Researcher: The target is F0F1 ATP synthase subunit delta from Candidatus Gottesmanbacteria bacterium.

Target sequence: MSSLAKDARYFVDGVTKYLRRQGTSDAMLPKVSAVLHKISSSARTEKTARVESVVVLSPKEKTEISRLLSRLLTHTVTIECTINKELIGGLRIQVGDWIVDTSLSSQVRTMIDQLTQ

Starting minibinder: QSLAIGILKLIVVFIEFIETGDEKILKELKKTFEEVVEQAKDSEKGQRMVKNALDQMYDIVENQ

Backbone model:
Amino acid sequence: MSSLAKDARYFVDGVTKYLRRQGTSDAMLPKVSAVLHKISSSARTEKTARVESVVVLSPKEKTEISRLLSRLLTHTVTIECTINKELIGGLRIQVGDWIVDTSLSSQVRTMIDQLTQ
Amino acid sequence: QSLAIGILKLIVVFIEFIETGDEKILKELKKTFEEVVEQAKDSEKGQRMVKNALDQMYDIVENQ
């Protein structure tokens, strides 16, 4: 509890300090804008998200995921759900070229890819 | 499953905060972190999922 709570507080404090410095440093704005542009150029025109989960999502869970993605992308997003038993937990969501991965499996796969290159 | 959706919300609110700098969204971000930490407090798997998500969000900000 305390370790995870400290990590979360450090993250929020760090993000807050980072954004306060944005008003004083032009060097950071292009990097933040480039991240947002990647999301905007591909994901913002896509109206369907592919959602992978370990178990079947309930109607309530589907509605919440759709609501969150629609909020982020500022238009209605429908979801196409599939089961992926190889996920170690969480969700893998793809909207255009943008991938949101709340699972543990993406870090394992990234390590494997690095080792095989 | 509810932890995974909580983490998704965290990412969404985080992106909105870095895009806008809106203090209302910062308050929502802090509340969302508190909710996610509470949901994960009794599970080693849950705590690792939250840590992984924090690392990914740091990558968005710091490795650009």

Modeller: Every structure and every gain, loss or tie discussed here is computed, not measured.

Researcher: What does V12Q+Y58L do to the starting design?

Modeller: Predicted binding is greatly reduced. The binder's Val12, in helix 1, rests on target Leu72, and its Tyr58, in helix 3, on target Phe11. After the swaps there is no reliable pose to inspect. Weakening both hydrophobic contacts could be responsible, but the start remains the baseline either way.

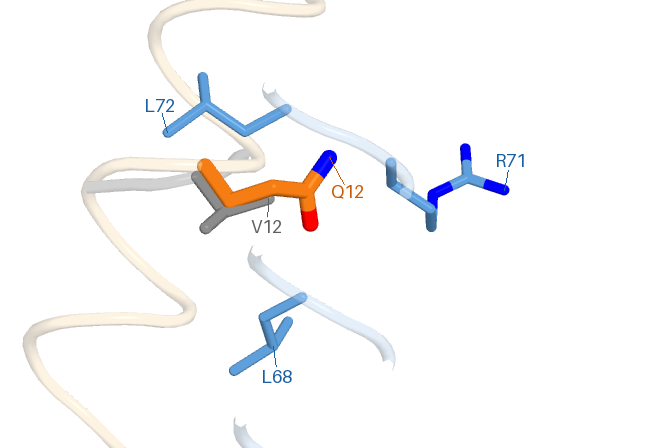
V12Q beside target Leu68, Arg71 and Leu72, with the old side chain gray, the new one orange and target residues blue. Each close-up shows one of several predicted models, with close polar atoms joined by dashes; the text goes by what most predictions agree on, which may be fewer bonds.

Researcher: And Q1P+F17Y?

Modeller: Predicted binding is essentially unchanged. At the binder's tip, Gln1 touches target Glu61 and hydrogen-bonds to the backbone of target Val55, while proline makes no lasting contact. In helix 1, Tyr17 covers target Val15 and Leu19 just as phenylalanine does. The tip's contacts look dispensable, and the baseline stays.

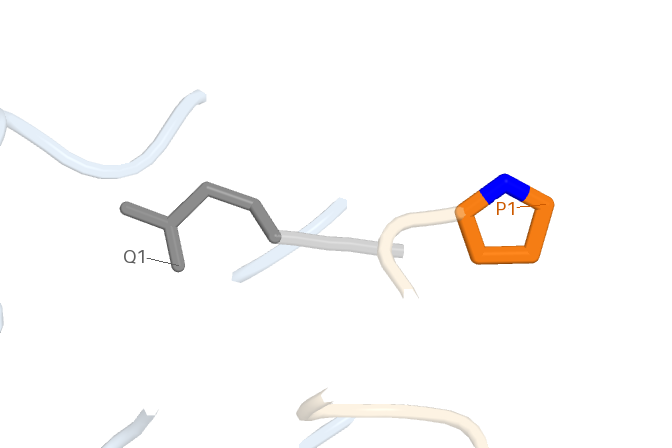
Q1P, with the old binder laid onto the new pose and no target residue near enough to draw.

Researcher: How about F17L+K45D?

Modeller: This also leaves predicted binding about level. Binder Leu17 still reaches target Val15 and Leu19, so a ring seems optional there. In helix 3, the binder loses Lys45's hydrogen bond to the backbone of target Ile88, and aspartate lies against target Leu104 instead. Neither swap is kept.

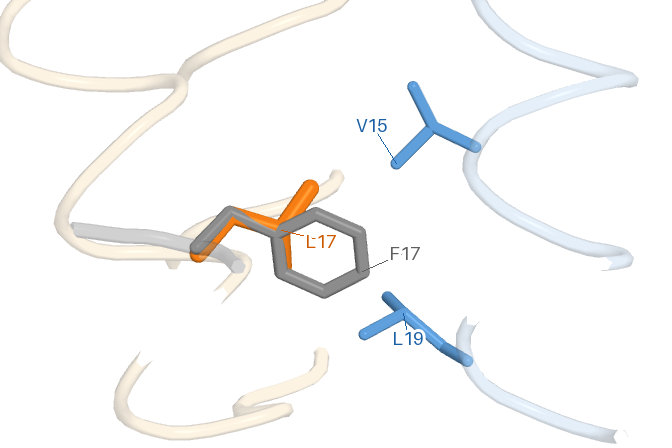
F17L next to target Val15 and Leu19.

Researcher: What comes of K9V+N52S?

Modeller: Predicted binding is reduced. Valine keeps the contact that binder Lys9, in helix 1, has with target Leu68. In helix 3, however, Asn52 hydrogen-bonds to target Gln107 and the backbone of target Ser103, whereas the shorter serine only grazes Ser103. Those lost bonds are the likelier cause, though the swaps come together.

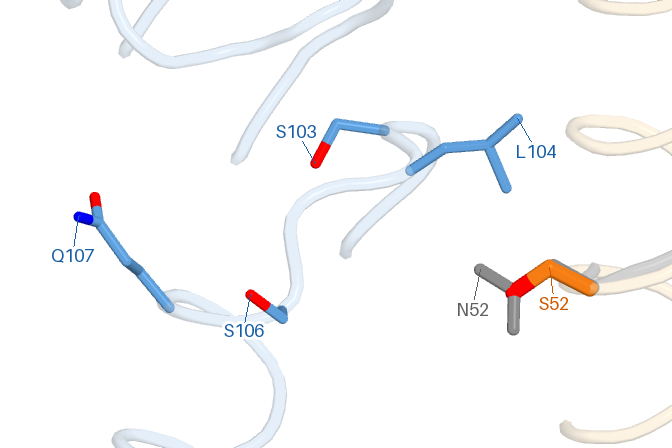
N52S near target Ser103, Leu104, Ser106 and Gln107.

Researcher: What about I18W+M57L?

Modeller: There is no real change in predicted binding. The binder's Ile18, in helix 1, touches target Leu19, and the bulkier tryptophan meets target Tyr18 and Val32 instead. In helix 3, Leu57 preserves methionine's contact with target Phe11. One set of hydrophobic contacts appears to replace another, and the baseline holds.

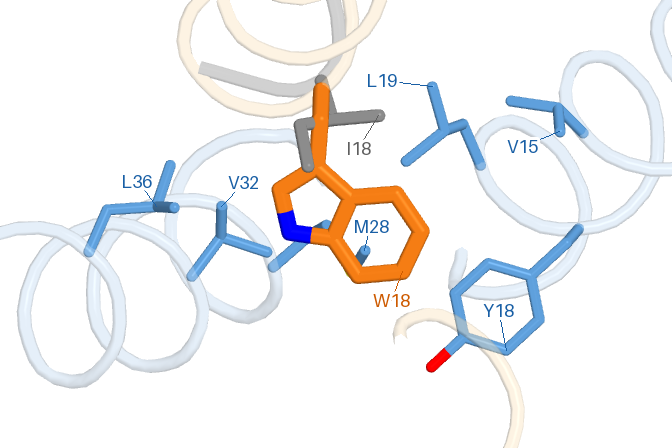
I18W among target Val15, Tyr18, Leu19 and Val32.

Researcher: And F17L+K41E?

Modeller: Predicted binding is about the same. This time binder Leu17 holds target Leu19 but misses Val15. Binder position 41, in helix 2, has no regular partner on the target as lysine or glutamate, which may be why reversing its charge is tolerated. The start is still the baseline.

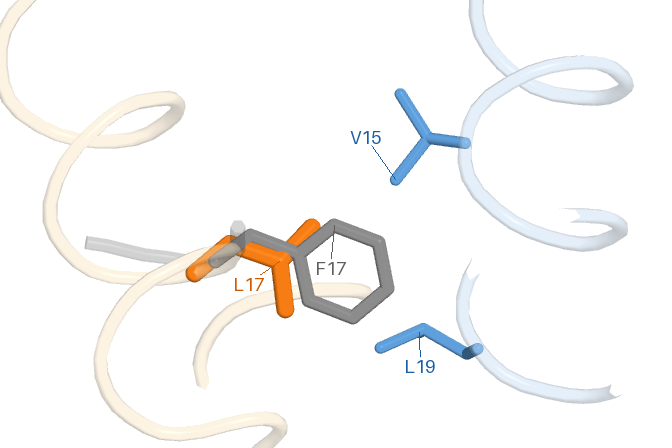
F17L with target Val15 and Leu19.

Researcher: How does F17Y+E19A fare?

Modeller: Predicted binding is greatly improved, and this design becomes the baseline. Binder Tyr17 keeps target Val15 and Leu19 and adds a hydrogen bond to Thr16. Nearby in helix 1, Glu19 gives up target Leu36 and a salt bridge with Arg44, and alanine settles against target Lys31 and Val32. The binder's Ile15 and Ile18 also gain target Val35.

Researcher: Which swap is responsible?

Modeller: Neither appears alone. F17Y brings no gain alongside Q1P, so I suspect the small alanine lets this stretch of the target sit closer, perhaps helped by the tyrosine.

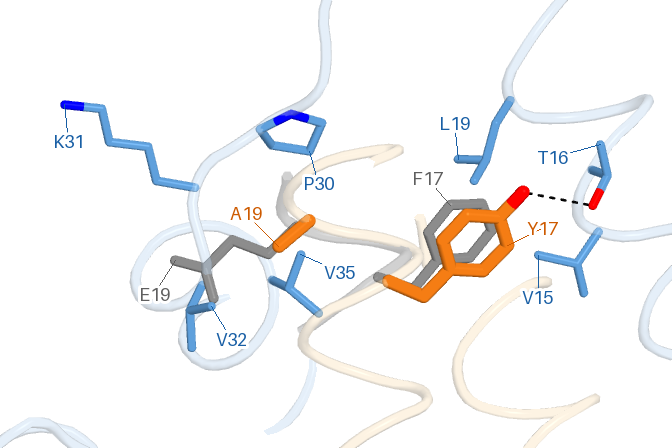
F17Y+E19A with target Val15, Thr16, Leu19, Lys31, Val32 and Val35.

Researcher: From that baseline, what does A4G+K45I do?

Modeller: Predicted binding is improved, and both swaps carry into a new baseline. In helix 1, binder Ala4 touches target Gly90 and Leu91, while glycine makes a backbone hydrogen bond to target Thr102, possibly because losing the methyl allows a closer approach. Binder Ile45 drops lysine's hydrogen bond but stays against target Ile88 and Leu104, nonpolar neighbours that should suit it. The credit can't be divided.

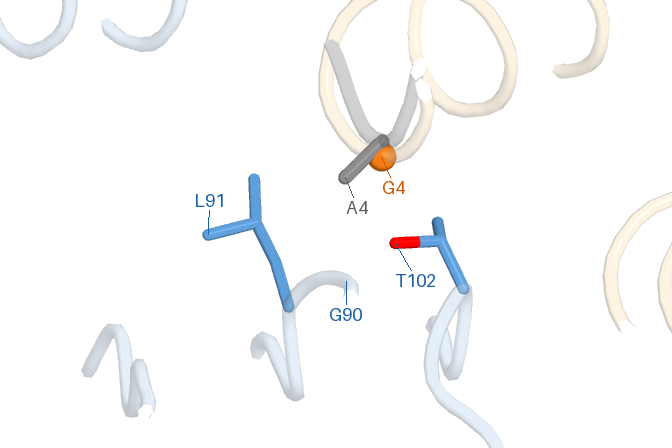
A4G near target Gly90, Leu91 and Thr102.

Researcher: What happens with A19E+I60L?

Modeller: Predicted binding is sharply reduced. The restored binder Glu19 leaves target Lys31 and Val32 for Leu36, and Tyr17 loses its bond to target Thr16. In helix 3, Ile60 rests on target Ile39, but leucine only brushes target Val35 and Lys38. This fits a preference for a small residue at 19, though I60L may share the blame.

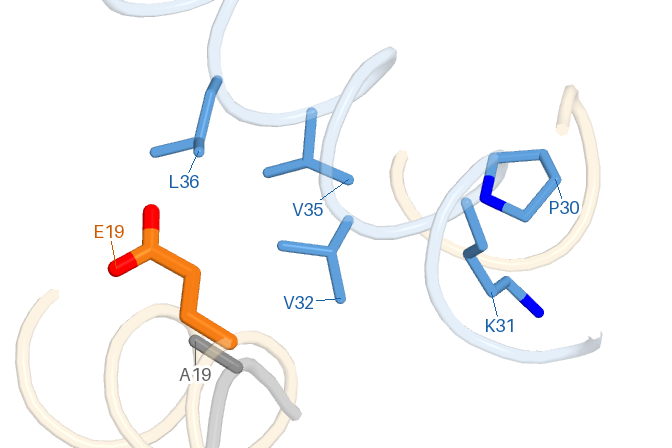
A19E beside target Lys31, Val32, Val35 and Leu36.

Researcher: And I15Q+Q64K?

Modeller: That design shows a large reduction in predicted binding. Binder Ile15, in helix 1, nestles among target Val35, Leu36, Leu72 and Trp98, and glutamine retains only Leu72. A polar amide is probably ill suited to so greasy a pocket. At the binder's end, Lys64 also loses glutamine's backbone hydrogen bond to target Lys38.

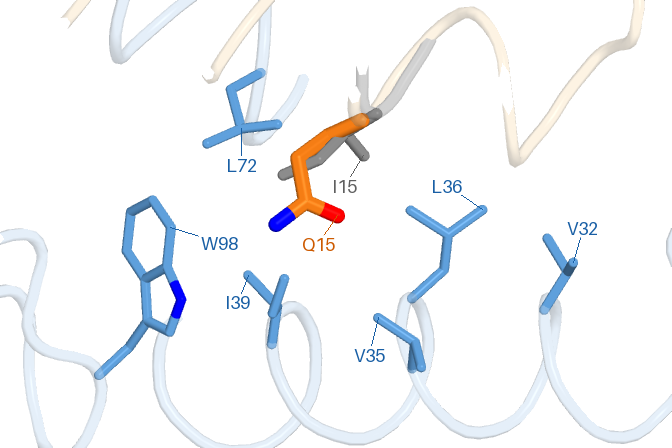
I15Q amid target Val35, Leu36, Leu72 and Trp98.

Researcher: What about F33I+R48F?

Modeller: Predicted binding is much reduced. The binder's Phe33, in helix 2, spans target Ala8, Phe11 and Val12, and the smaller isoleucine misses Val12. In helix 3, Phe48 keeps arginine's contact with target Leu104 and adds Met111. Meanwhile, binder Gly4 and Tyr17 lose their hydrogen bonds, so the extra hydrophobic contact may come with a poorer overall fit.

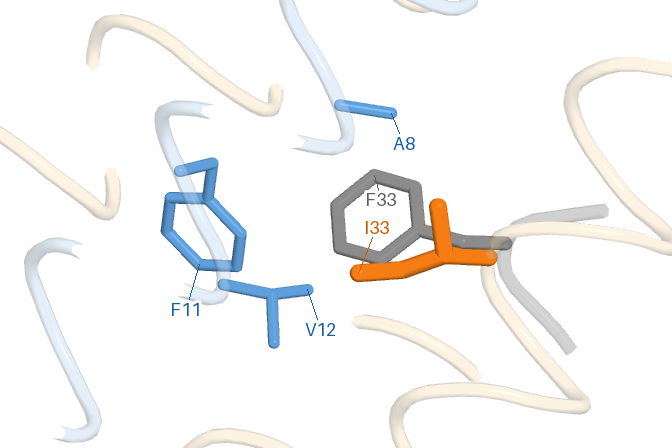
F33I facing target Ala8, Phe11 and Val12.

Researcher: And F33E+I45Y?

Modeller: Again, predicted binding is heavily reduced. Binder Glu33 keeps target Ala8 and hydrogen-bonds to the backbone of Arg9, but abandons target Phe11 and Val12. Binder Tyr45 retains target Ile88 and Leu104 and adds a hydrogen bond to Ile88's backbone. The new polar bonds apparently can't make up for the lost aromatic packing.

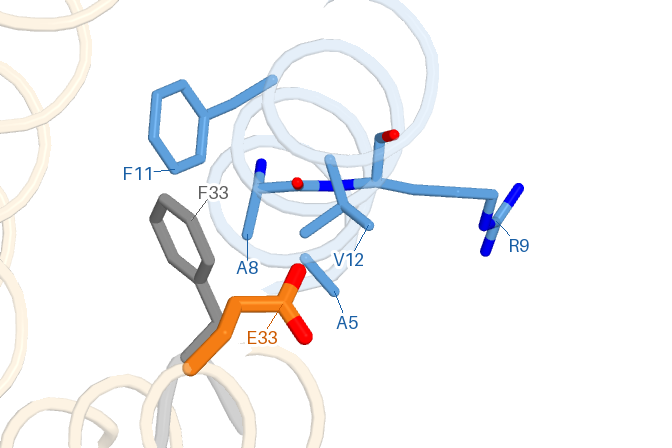
F33E near target Ala8, Arg9, Phe11 and Val12.

Researcher: How does K31E+Q56M turn out?

Modeller: Predicted binding is effectively unchanged, so the baseline stands. Binder position 31, in helix 2, stays clear of the target with either charge. In helix 3, Met56 still lies against target Asp101 but lacks glutamine's hydrogen bond to its backbone, which suggests that bond is expendable.

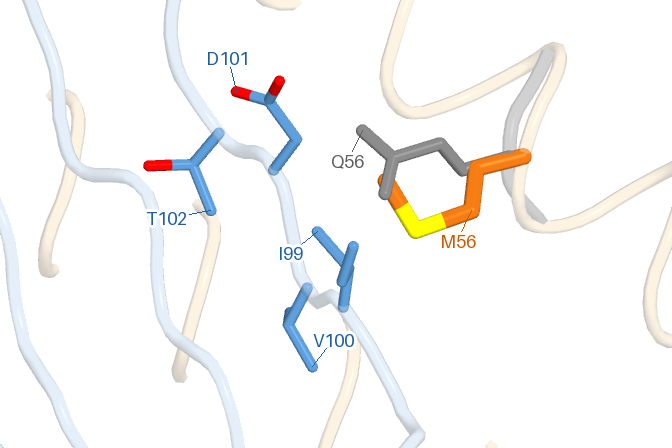
Q56M alongside target Ile99, Val100, Asp101 and Thr102.

Researcher: What does Y17R+I45M give?

Modeller: It gives greatly reduced predicted binding. Binder Arg17 holds target Leu19 but loses Val15 and the bond to Thr16. Leucine earlier misses Val15 at no evident cost, so the added charge or the lost bond may matter more. Binder Met45 keeps target Ile88 and Leu104, although Gly4's bond to target Thr102 disappears, and either swap could contribute.

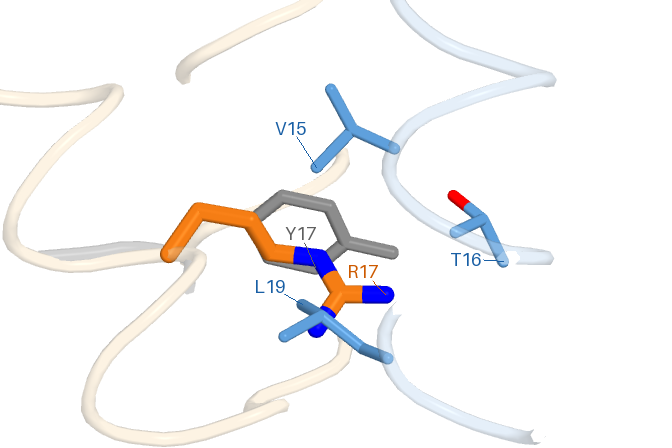
Y17R by target Val15, Thr16 and Leu19.

Researcher: And Q1E+F33Q?

Modeller: Predicted binding is strongly reduced. Where binder Gln1 only skims target Glu61, glutamate puts like charges close together. Binder Gln33 keeps target Ala8 and Val12 but loses Phe11. Every replacement of Phe33 so far accompanies a large loss, which points to the ring's importance, although each has a partner swap.

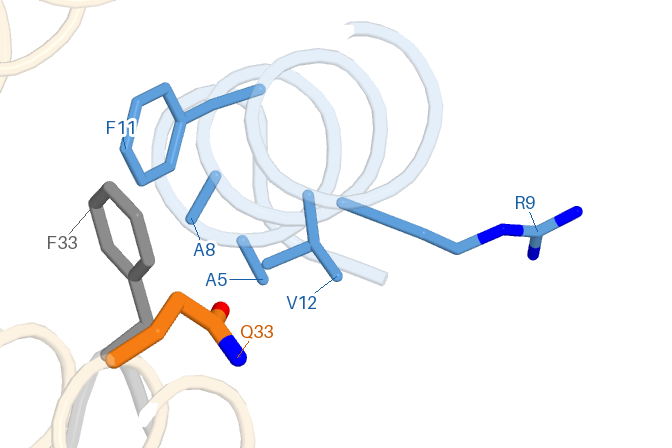
F33Q opposite target Ala8, Phe11 and Val12.

Researcher: What about I7Y+I11V?

Modeller: Here predicted binding is far lower. In helix 1, Tyr7 touches target Thr102 as isoleucine does, and Val11 loses isoleucine's faint contact with target Trp98 and Val100. These local changes hardly explain so large a drop. Further along, binder Ile15 loses target Trp98 and Tyr17 loses its hydrogen bond, so the helix may sit less well.

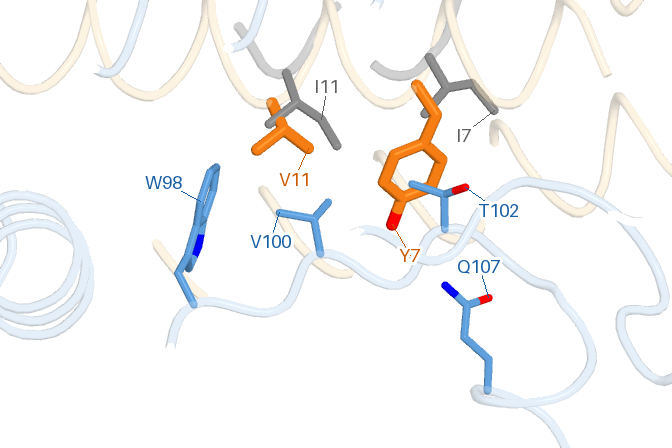
I7Y+I11V with target Trp98, Val100, Thr102 and Gln107.

Researcher: How does L54Q+Y58P do?

Modeller: Predicted binding is severely reduced. The binder's Leu54 and Tyr58 both lean on target Phe11 from helix 3, and neither replacement keeps a lasting contact. The pose moves, and binder Phe14 and Tyr17 lose target Val15. Glutamine removes a hydrophobic surface, and proline probably disturbs the helix as well.

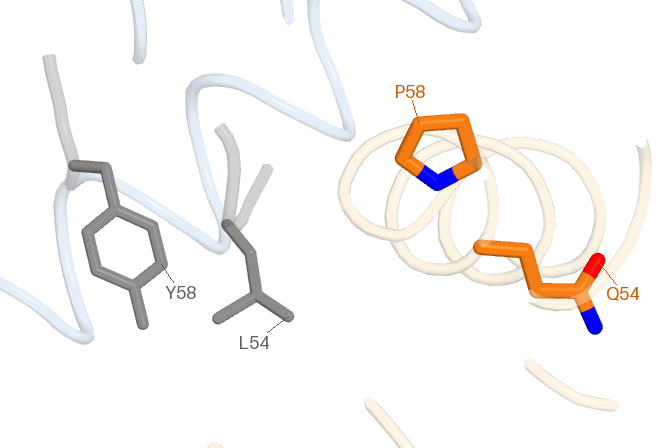
L54Q+Y58P, with the old binder overlaid on the new pose and no target residue close enough to show.

Researcher: And I18T+K51N?

Modeller: The reduction in predicted binding is large. Binder Ile18 rests on target Val35, while the smaller, polar threonine only grazes target Val15 and Leu19. In helix 3, Asn51 loosens lysine's contact with target Leu4. Since tryptophan is tolerated at 18 in an earlier design, hydrophobic bulk may be what counts there, though K51N could also hurt.

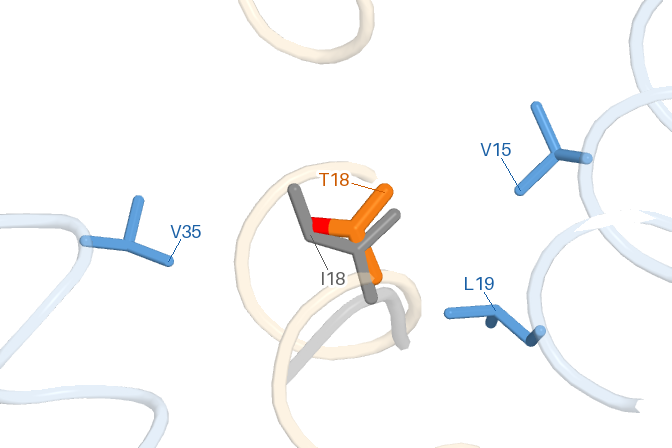
I18T near target Val15, Leu19 and Val35.

Researcher: Which design is best overall?

Modeller: It is the baseline carrying A4G+F17Y+E19A+K45I. Its predicted binding is greatly improved over the start, and its interface is modelled with confidence.

Final sequence: QSLGIGILKLIVVFIEYIATGDEKILKELKKTFEEVVEQAKDSEIGQRMVKNALDQMYDIVENQ

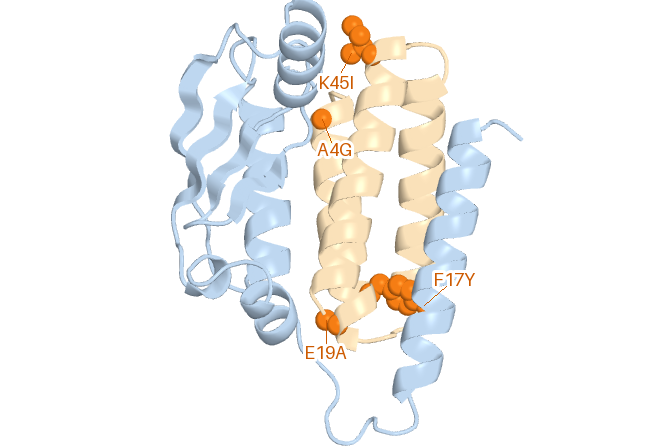
The whole final complex, with the target pale blue, the binder pale orange and the side chains that differ from the start as orange spheres.

Researcher: So what does this target want from a binder?

Modeller: The predictions favor broad hydrophobic coverage, with the caution that all these swaps come in pairs. Target Phe11 gathers the binder's Phe14, Phe33, Leu54, Met57 and Tyr58. An aromatic ring looks best at 33, and the helix 3 positions seem to need nonpolar surface. In helix 1, the predictions favor Val12 against target Leu68 and Leu72, Ile15 in the pocket by target Trp98, and a sizeable hydrophobe at 18.

The gains come with binder Tyr17, which bonds to target Thr16, a small Ala19 against target Lys31 and Val32, Gly4 by target Thr102, and Ile45 against target Ile88 and Leu104. Asn52 also looks worth keeping, whereas positions 31, 41 and 56 appear forgiving.

The predictions argue against polar or charged side chains at binder positions 12, 15, 18, 33 and 54, arginine at 17, glutamate at 19 or near target Glu61, and proline within helix 3. A new hydrogen bond seems a poor trade for lost hydrophobic packing.